# Designing an antibody Fv against a DUF2442 protein

The antibody covers a surface of short helices and loops, where aromatic and aliphatic side chains lie among charged ones. This surface belongs to a DUF2442 domain-containing protein from Candidatus Accumulibacter, and the sequence may represent just one domain of it.

Target: MESVVRVVPKDGYLLELWFNTGDHRLFDARPYLQKGVFTRLQNVALFKQAYVALDTVCWPGDLDIAPETLFDRSTPLQTD

Starting design: VH: QVQLVQSGAEMKKPGSSVKVSCKASGGTSKLGVLDWVRQAPGQGLEWMGGIDAVLDTAKYAEKFQGRLTITADRATNTAYMELSSLRFEDTAIYYCARITMSLDKGARLQYWGQGTLVTVSS VL: DIVMTQSPLSLPVTPGEPASISCRSNQSLLDSFGDNYLNWYLQRPGQSPQVLIYFNSYRAPGVPDRFSGSGSGTDFTLKISRVEAEDVGVYYCMQDLQPPYTFGPGTKVDIK

All structures here are computed, and every verdict on binding is a prediction from a modeled interface, not a measurement. Numbering runs sequentially along each chain, with binder residues marked VH or VL. Each step is compared with the reference, the best design so far.

## 1. What does VH V33M + D104L + R108Y do?

The variant ranks far worse, and the model cannot place it reliably. In the reference, VH V33 rests against target R40, VH R108 against target L54, and VH D104 hydrogen-bonds through its backbone to target D64. Leucine would remove the like-charge pairing with D64, but any benefit is hidden, and no single substitution can be blamed.

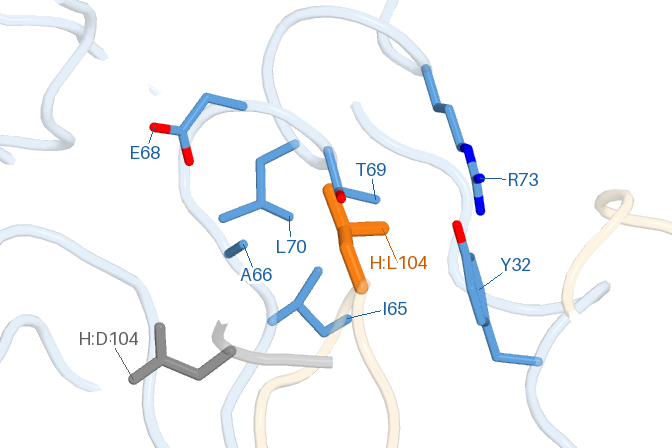
VH D104L on the earlier pose, with the old side chain gray, the new one orange and target residues, including A66, E68 and T69, blue. Dashes in these pictures mark polar contacts in a single prediction; the text counts only contacts that most of the models share.

## 2. How does VH V33E fare?

It is a far poorer predicted binder, with no dependable pose. Glutamate might seem a natural partner for target R40, but VH D52 already forms a salt bridge there. A second acid may suit this spot less than compact, nonpolar valine.

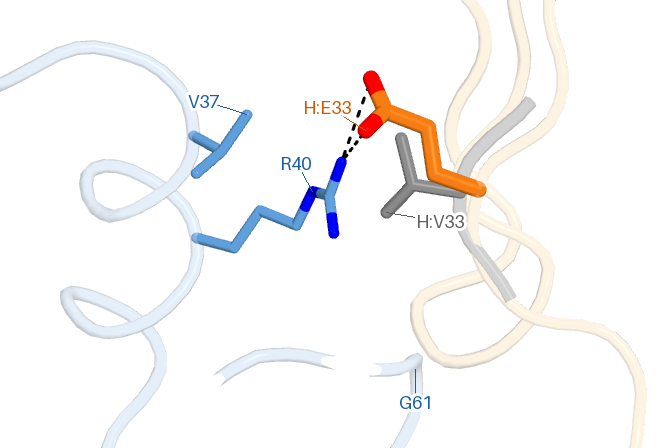
VH V33E with target V37, R40 and G61.

## 3. What comes of VH G32K and VL F33W + Y37D?

Together they are predicted to destabilize the complex greatly, leaving its geometry uncertain. In the reference, VH G32 grazes target G61, VL F33 lies against target P31, Y32 and R73, and VL Y37 covers target K35 and G36. Added bulk or the lost tyrosine ring could be responsible.

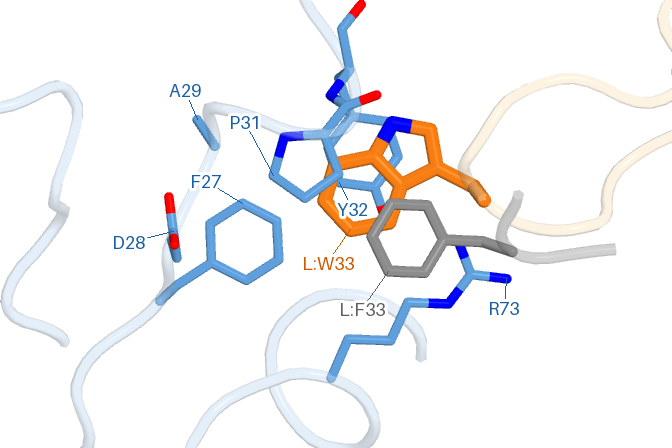
VL F33W on the earlier pose, with target P31, Y32 and R73.

## 4. Does VL F33Y make a difference?

The ranking hardly moves, so the reference stays. Tyrosine keeps the ring's contacts with target P31, Y32 and R73, though the backbone hydrogen bond to R73 disappears. The extra hydroxyl seems tolerated but unrewarded.

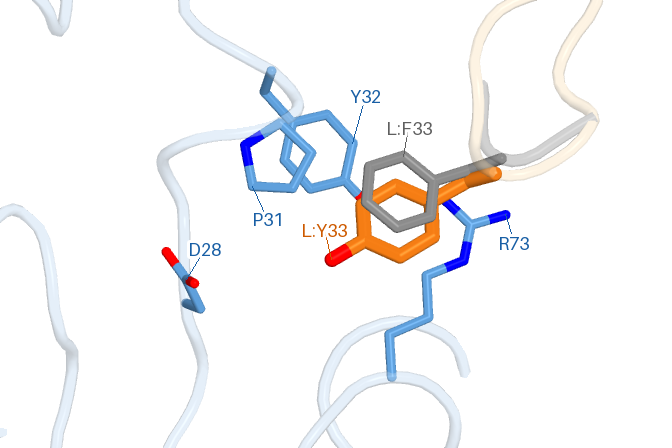
VL F33Y with target P31, Y32 and R73.

## 5. What is the effect of VH L109R?

Predicted binding is about the same, and the substitution is not kept. Arginine retains leucine's contact with target D62 and adds salt bridges to D62 and D64. The cost of pulling these charges out of water may cancel the attraction.

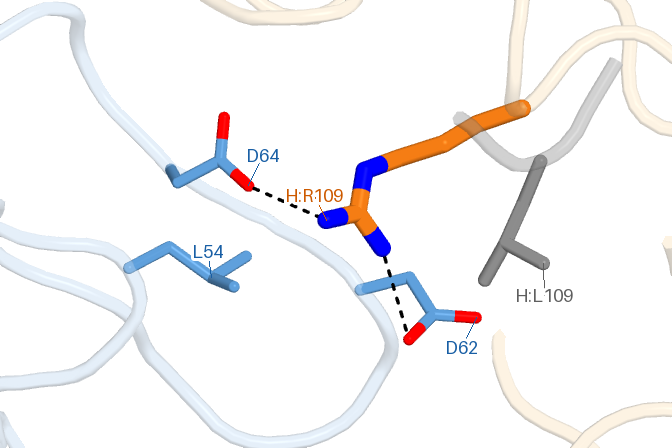
VH L109R with target L54, D62 and D64.

## 6. Where does VH L55F + S102G + L103I lead?

It leads to a much worse ranking and no trustworthy pose. All three positions serve the reference: VH L55 meets target N43 and L46, VH S102 hydrogen-bonds to target D64, and VH L103 nestles against target Y32, F38 and I65. Losing the hydroxyl or reshaping either leucine could be costly.

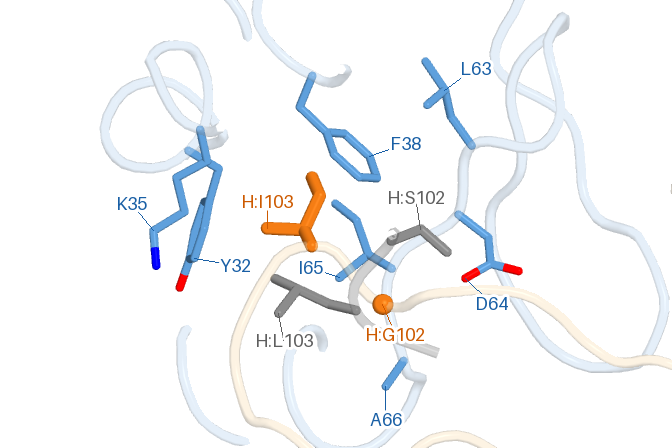
VH S102G + L103I with target Y32, F38, D64 and I65.

## 7. What happens with VH Q110E?

This is a better predicted binder and becomes the reference. Neither glutamine nor glutamate keeps contact with the target, so the effect appears indirect.

The antibody repositions. VH M101 gains contact with target V37 and R40, and VH R98 trades a hydrogen bond to the backbone of target D62 for a salt bridge with it. VH V33 and D52 lose their packing against R40.

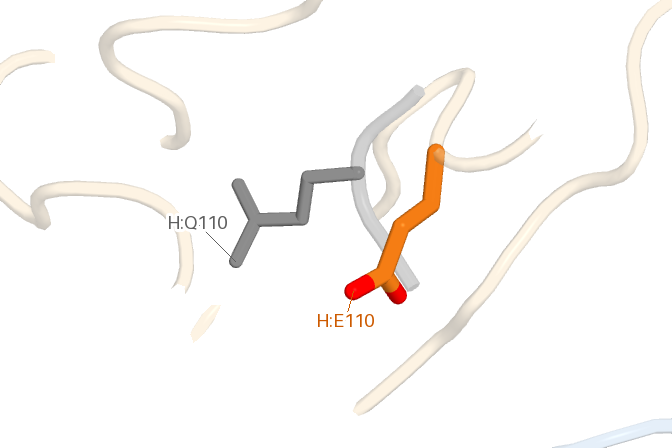
VH Q110E, with no target residue close enough to draw.

## 8. How does VH I99S compare?

It ranks far below the new reference and cannot be docked with confidence. Isoleucine only brushes target G61 and D62, which does not explain the loss. It may instead support the shape of CDR-H3.

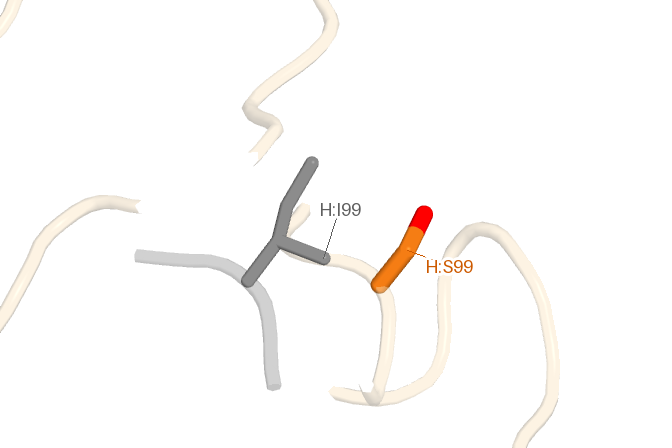
VH I99S, with no target residue within drawing range.

## 9. What does VL D35L bring?

The model predicts strong destabilization and finds no reliable pose. The aspartate, initially paired with target R73, forms a salt bridge with target K35 in the current reference. Leucine cannot do that, and may also disturb the CDR-L1 loop.

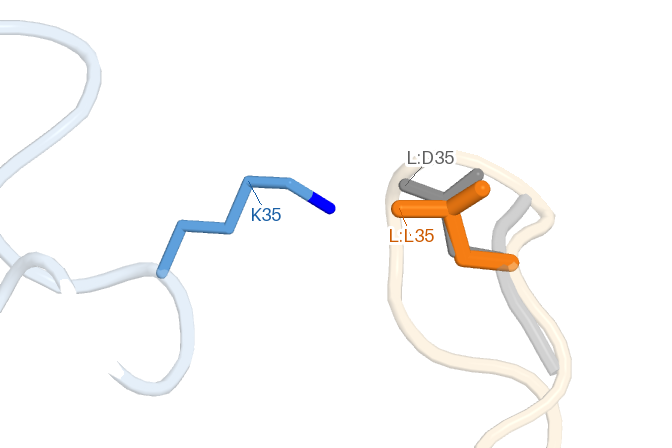
VL D35L on the earlier pose, with target K35.

## 10. What about VH T100I + L109R and VL L30V?

The combination ranks better, and all three carry forward. VH I100 sits against target D62, which threonine only skimmed, and VH V33 regains target R40. VH 109 and VL 30 have no lasting target contact before or after, so the salt bridges of step 5 do not recur. Isoleucine's larger surface may help, but nothing isolates its contribution.

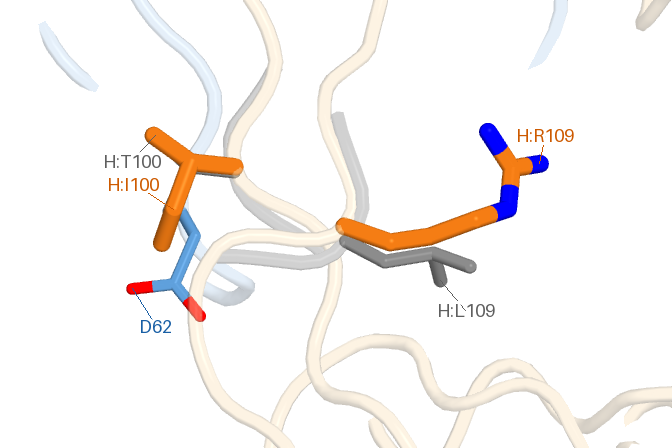
VH T100I + L109R with target D62.

## 11. How does VH D104Q turn out?

The result is a far poorer predicted binder. In the reference, aspartate hydrogen-bonds to target T69 and the backbone of target A66. Glutamine touches target A66 and P67 but makes neither bond.

The antibody also moves: VH L55 and M101 leave target R40, and VH L103 leaves target Y32. New CDR-L1 contacts with target K35 and R73 apparently fail to compensate.

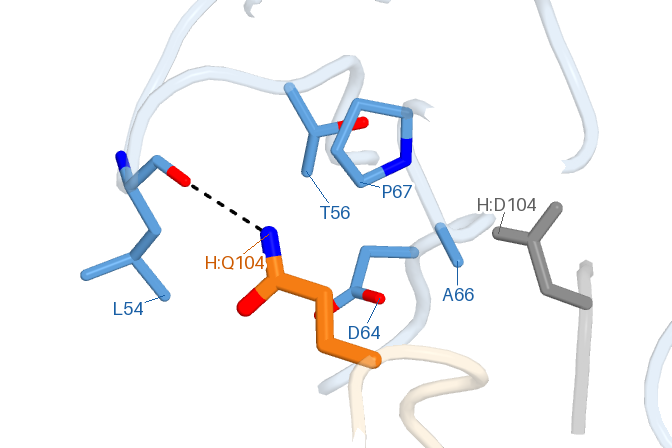
VH D104Q, the old binder overlaid on the new pose, with target D64, A66 and P67.

## 12. What follows from VH V33A?

A large drop in rank follows. Valine contacts target R40, whereas alanine merely grazes target D62 in an altered pose. Despite new contacts elsewhere, VH V54 loses target P60 and VH L55 loses target N43 and L46. Taken with step 2, this suggests that both valine's size and its nonpolar character help seat the antibody.

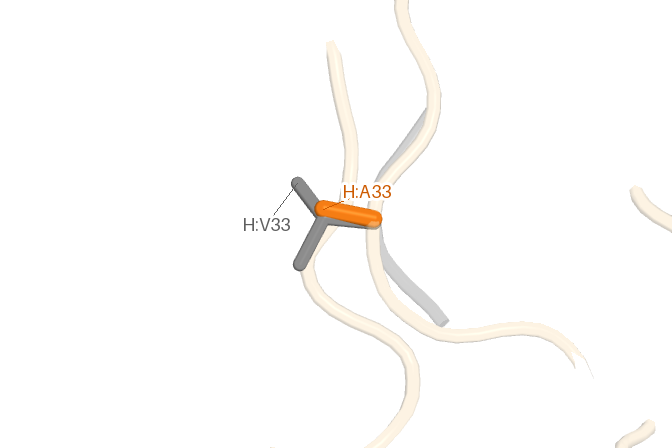
VH V33A, the old binder overlaid on the new pose, with no target residue near enough to draw.

## 13. What does VH L55P + D104T + G106S change?

The complex is predicted to be much less stable, and its pose is unresolved. In the reference, VH L55 spans target R40, N43 and L46, VH D104 bonds to target A66 and T69, and VH G106 lies at the edge of target V37. Proline restricts the backbone, threonine lacks the carboxylate and serine adds bulk, so the cause is ambiguous.

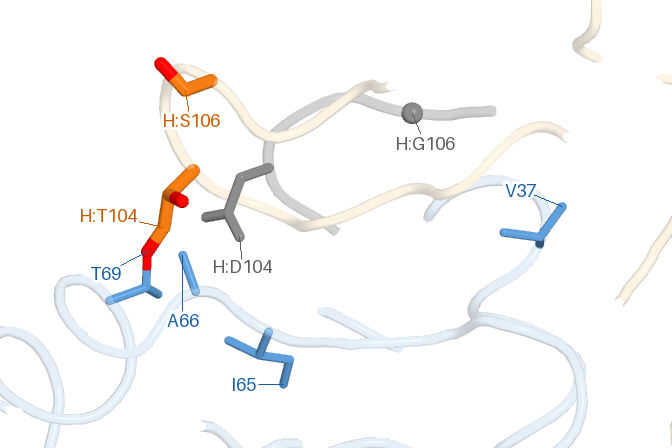
VH D104T + G106S with target V37, A66 and T69.

## 14. How does VH D104N perform?

It ranks far worse. Asparagine is nearly aspartate's size and still touches target A66, yet the hydrogen bonds to its backbone and to target T69 vanish. Since glutamine loses them too, the site probably favors a carboxylate, whose oxygens both accept hydrogen bonds.

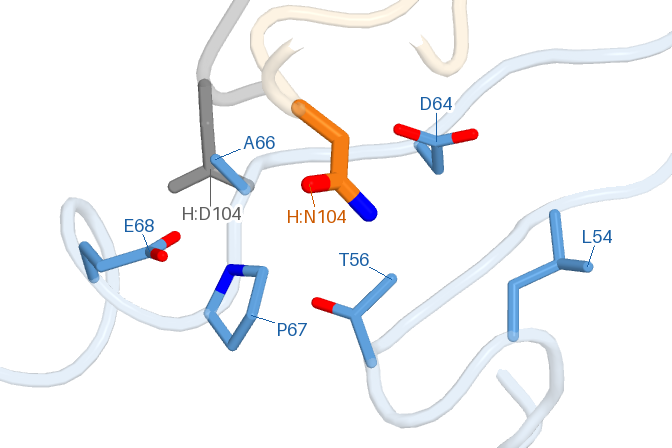
VH D104N, the old binder overlaid on the new pose, with target D64, A66 and P67.

## 15. What is the outcome of VL D31L?

It is predicted to stabilize the complex and joins the reference. Aspartate's salt bridge with target K35 gives way to leucine resting against that lysine, plausibly along its hydrocarbon stem. VH L103 also gains target L41, W59 and L63, which may account for the benefit.

VL F33 loses contact with K35, and VL D35 loses its salt bridge there. That bridge alone is therefore unlikely to explain step 9.

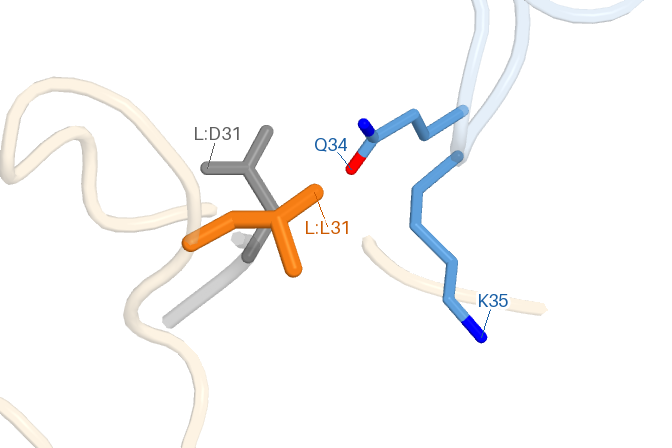
VL D31L, the old binder overlaid on the new pose, with target Q34 and K35.

## 16. How do VH I100T + L103I and VL D96E fare?

They make a much poorer predicted binder with no settled pose. In the reference, VH I100 contacts target D62, VL D96 just reaches target G36, and VH L103 fills a hydrophobic pocket. Isoleucine branches closer to the backbone and may fit that pocket badly. VH L103I also appears in step 6, but is never tested alone.

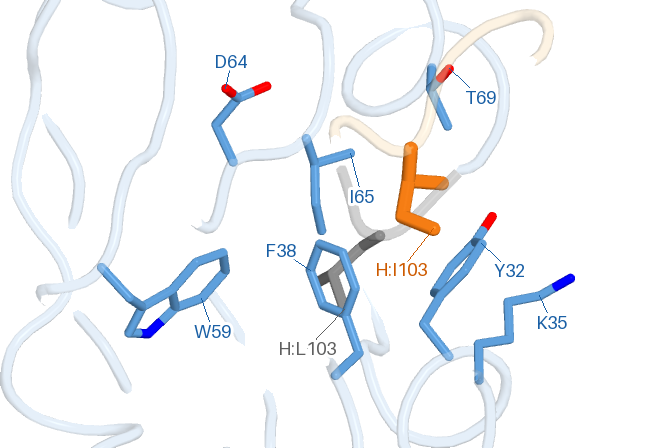
VH L103I with target Y32, F38, W59 and I65.

## 17. What results from VH K105T?

The design ranks far worse, and its placement is uncertain. Lysine forms a salt bridge with target E68 in the starting design but now only brushes target A66, so its contacts offer little explanation. Threonine may alter the CDR-H3 backbone.

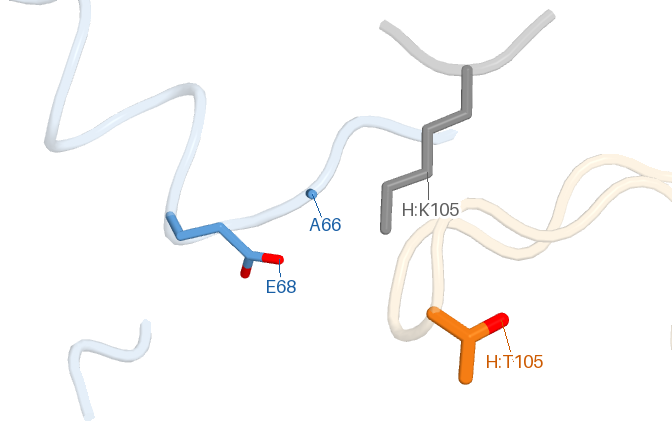
VH K105T on the earlier pose, with target A66 and E68.

## 18. What does VL S32F do?

It is predicted to destabilize the complex severely, and no credible pose emerges. Serine makes only glancing contact with target P31. A large ring may crowd this edge or distort CDR-L1.

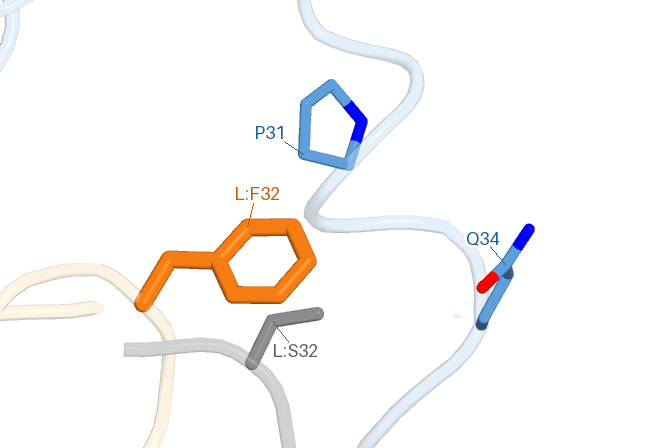
VL S32F with target P31 and Q34.

## What does this target want from a binder?

The best design comes from step 15 and carries VH T100I + L109R + Q110E and VL L30V + D31L. It ranks far better than the start, with a confidently modeled interface.

Final design: VH: QVQLVQSGAEMKKPGSSVKVSCKASGGTSKLGVLDWVRQAPGQGLEWMGGIDAVLDTAKYAEKFQGRLTITADRATNTAYMELSSLRFEDTAIYYCARIIMSLDKGARREYWGQGTLVTVSS VL: DIVMTQSPLSLPVTPGEPASISCRSNQSLVLSFGDNYLNWYLQRPGQSPQVLIYFNSYRAPGVPDRFSGSGSGTDFTLKISRVEAEDVGVYYCMQDLQPPYTFGPGTKVDIK

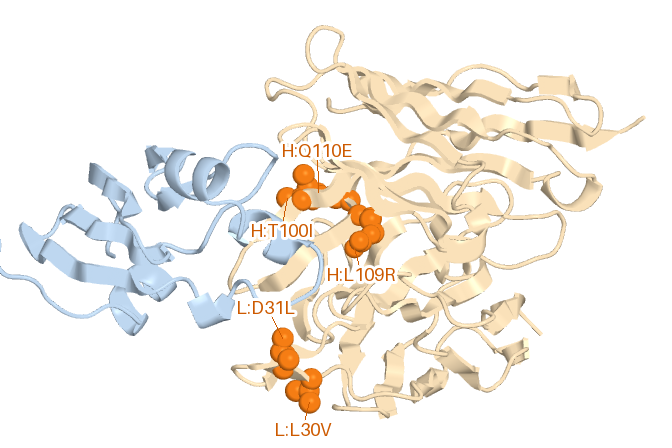
The final complex, with the target pale blue, the binder pale orange and side chains that differ from the start as orange spheres.

The predictions favor a hydrophobic CDR-H3 anchor. VH L103 sits among target Y32, F38, L41, W59, L63 and I65, while VH M101 meets target V37, F38, R40 and L63. Backbone hydrogen bonds to target D62 and D64 secure this stretch. Around it, the modeled interface uses VH R98 and I100 at D62, VH S102 at D64, and specifically an aspartate at VH 104 for target A66 and T69.

Target R40 is best served by VH V33 and L55 alongside the charge of VH D52. On the light-chain side, the predictions favor leucine at VL 31 against target K35, supported by VL Y37 and L97, and phenylalanine or tyrosine at VL 33 against target P31, Y32 and R73.

They disfavor alanine or glutamate at VH 33, amides at VH 104, leucine at VL 35 and a bulky ring at VL 32. VH I99 and K105 appear worth keeping despite scant contact, and extra salt bridges do not by themselves ensure better predicted binding.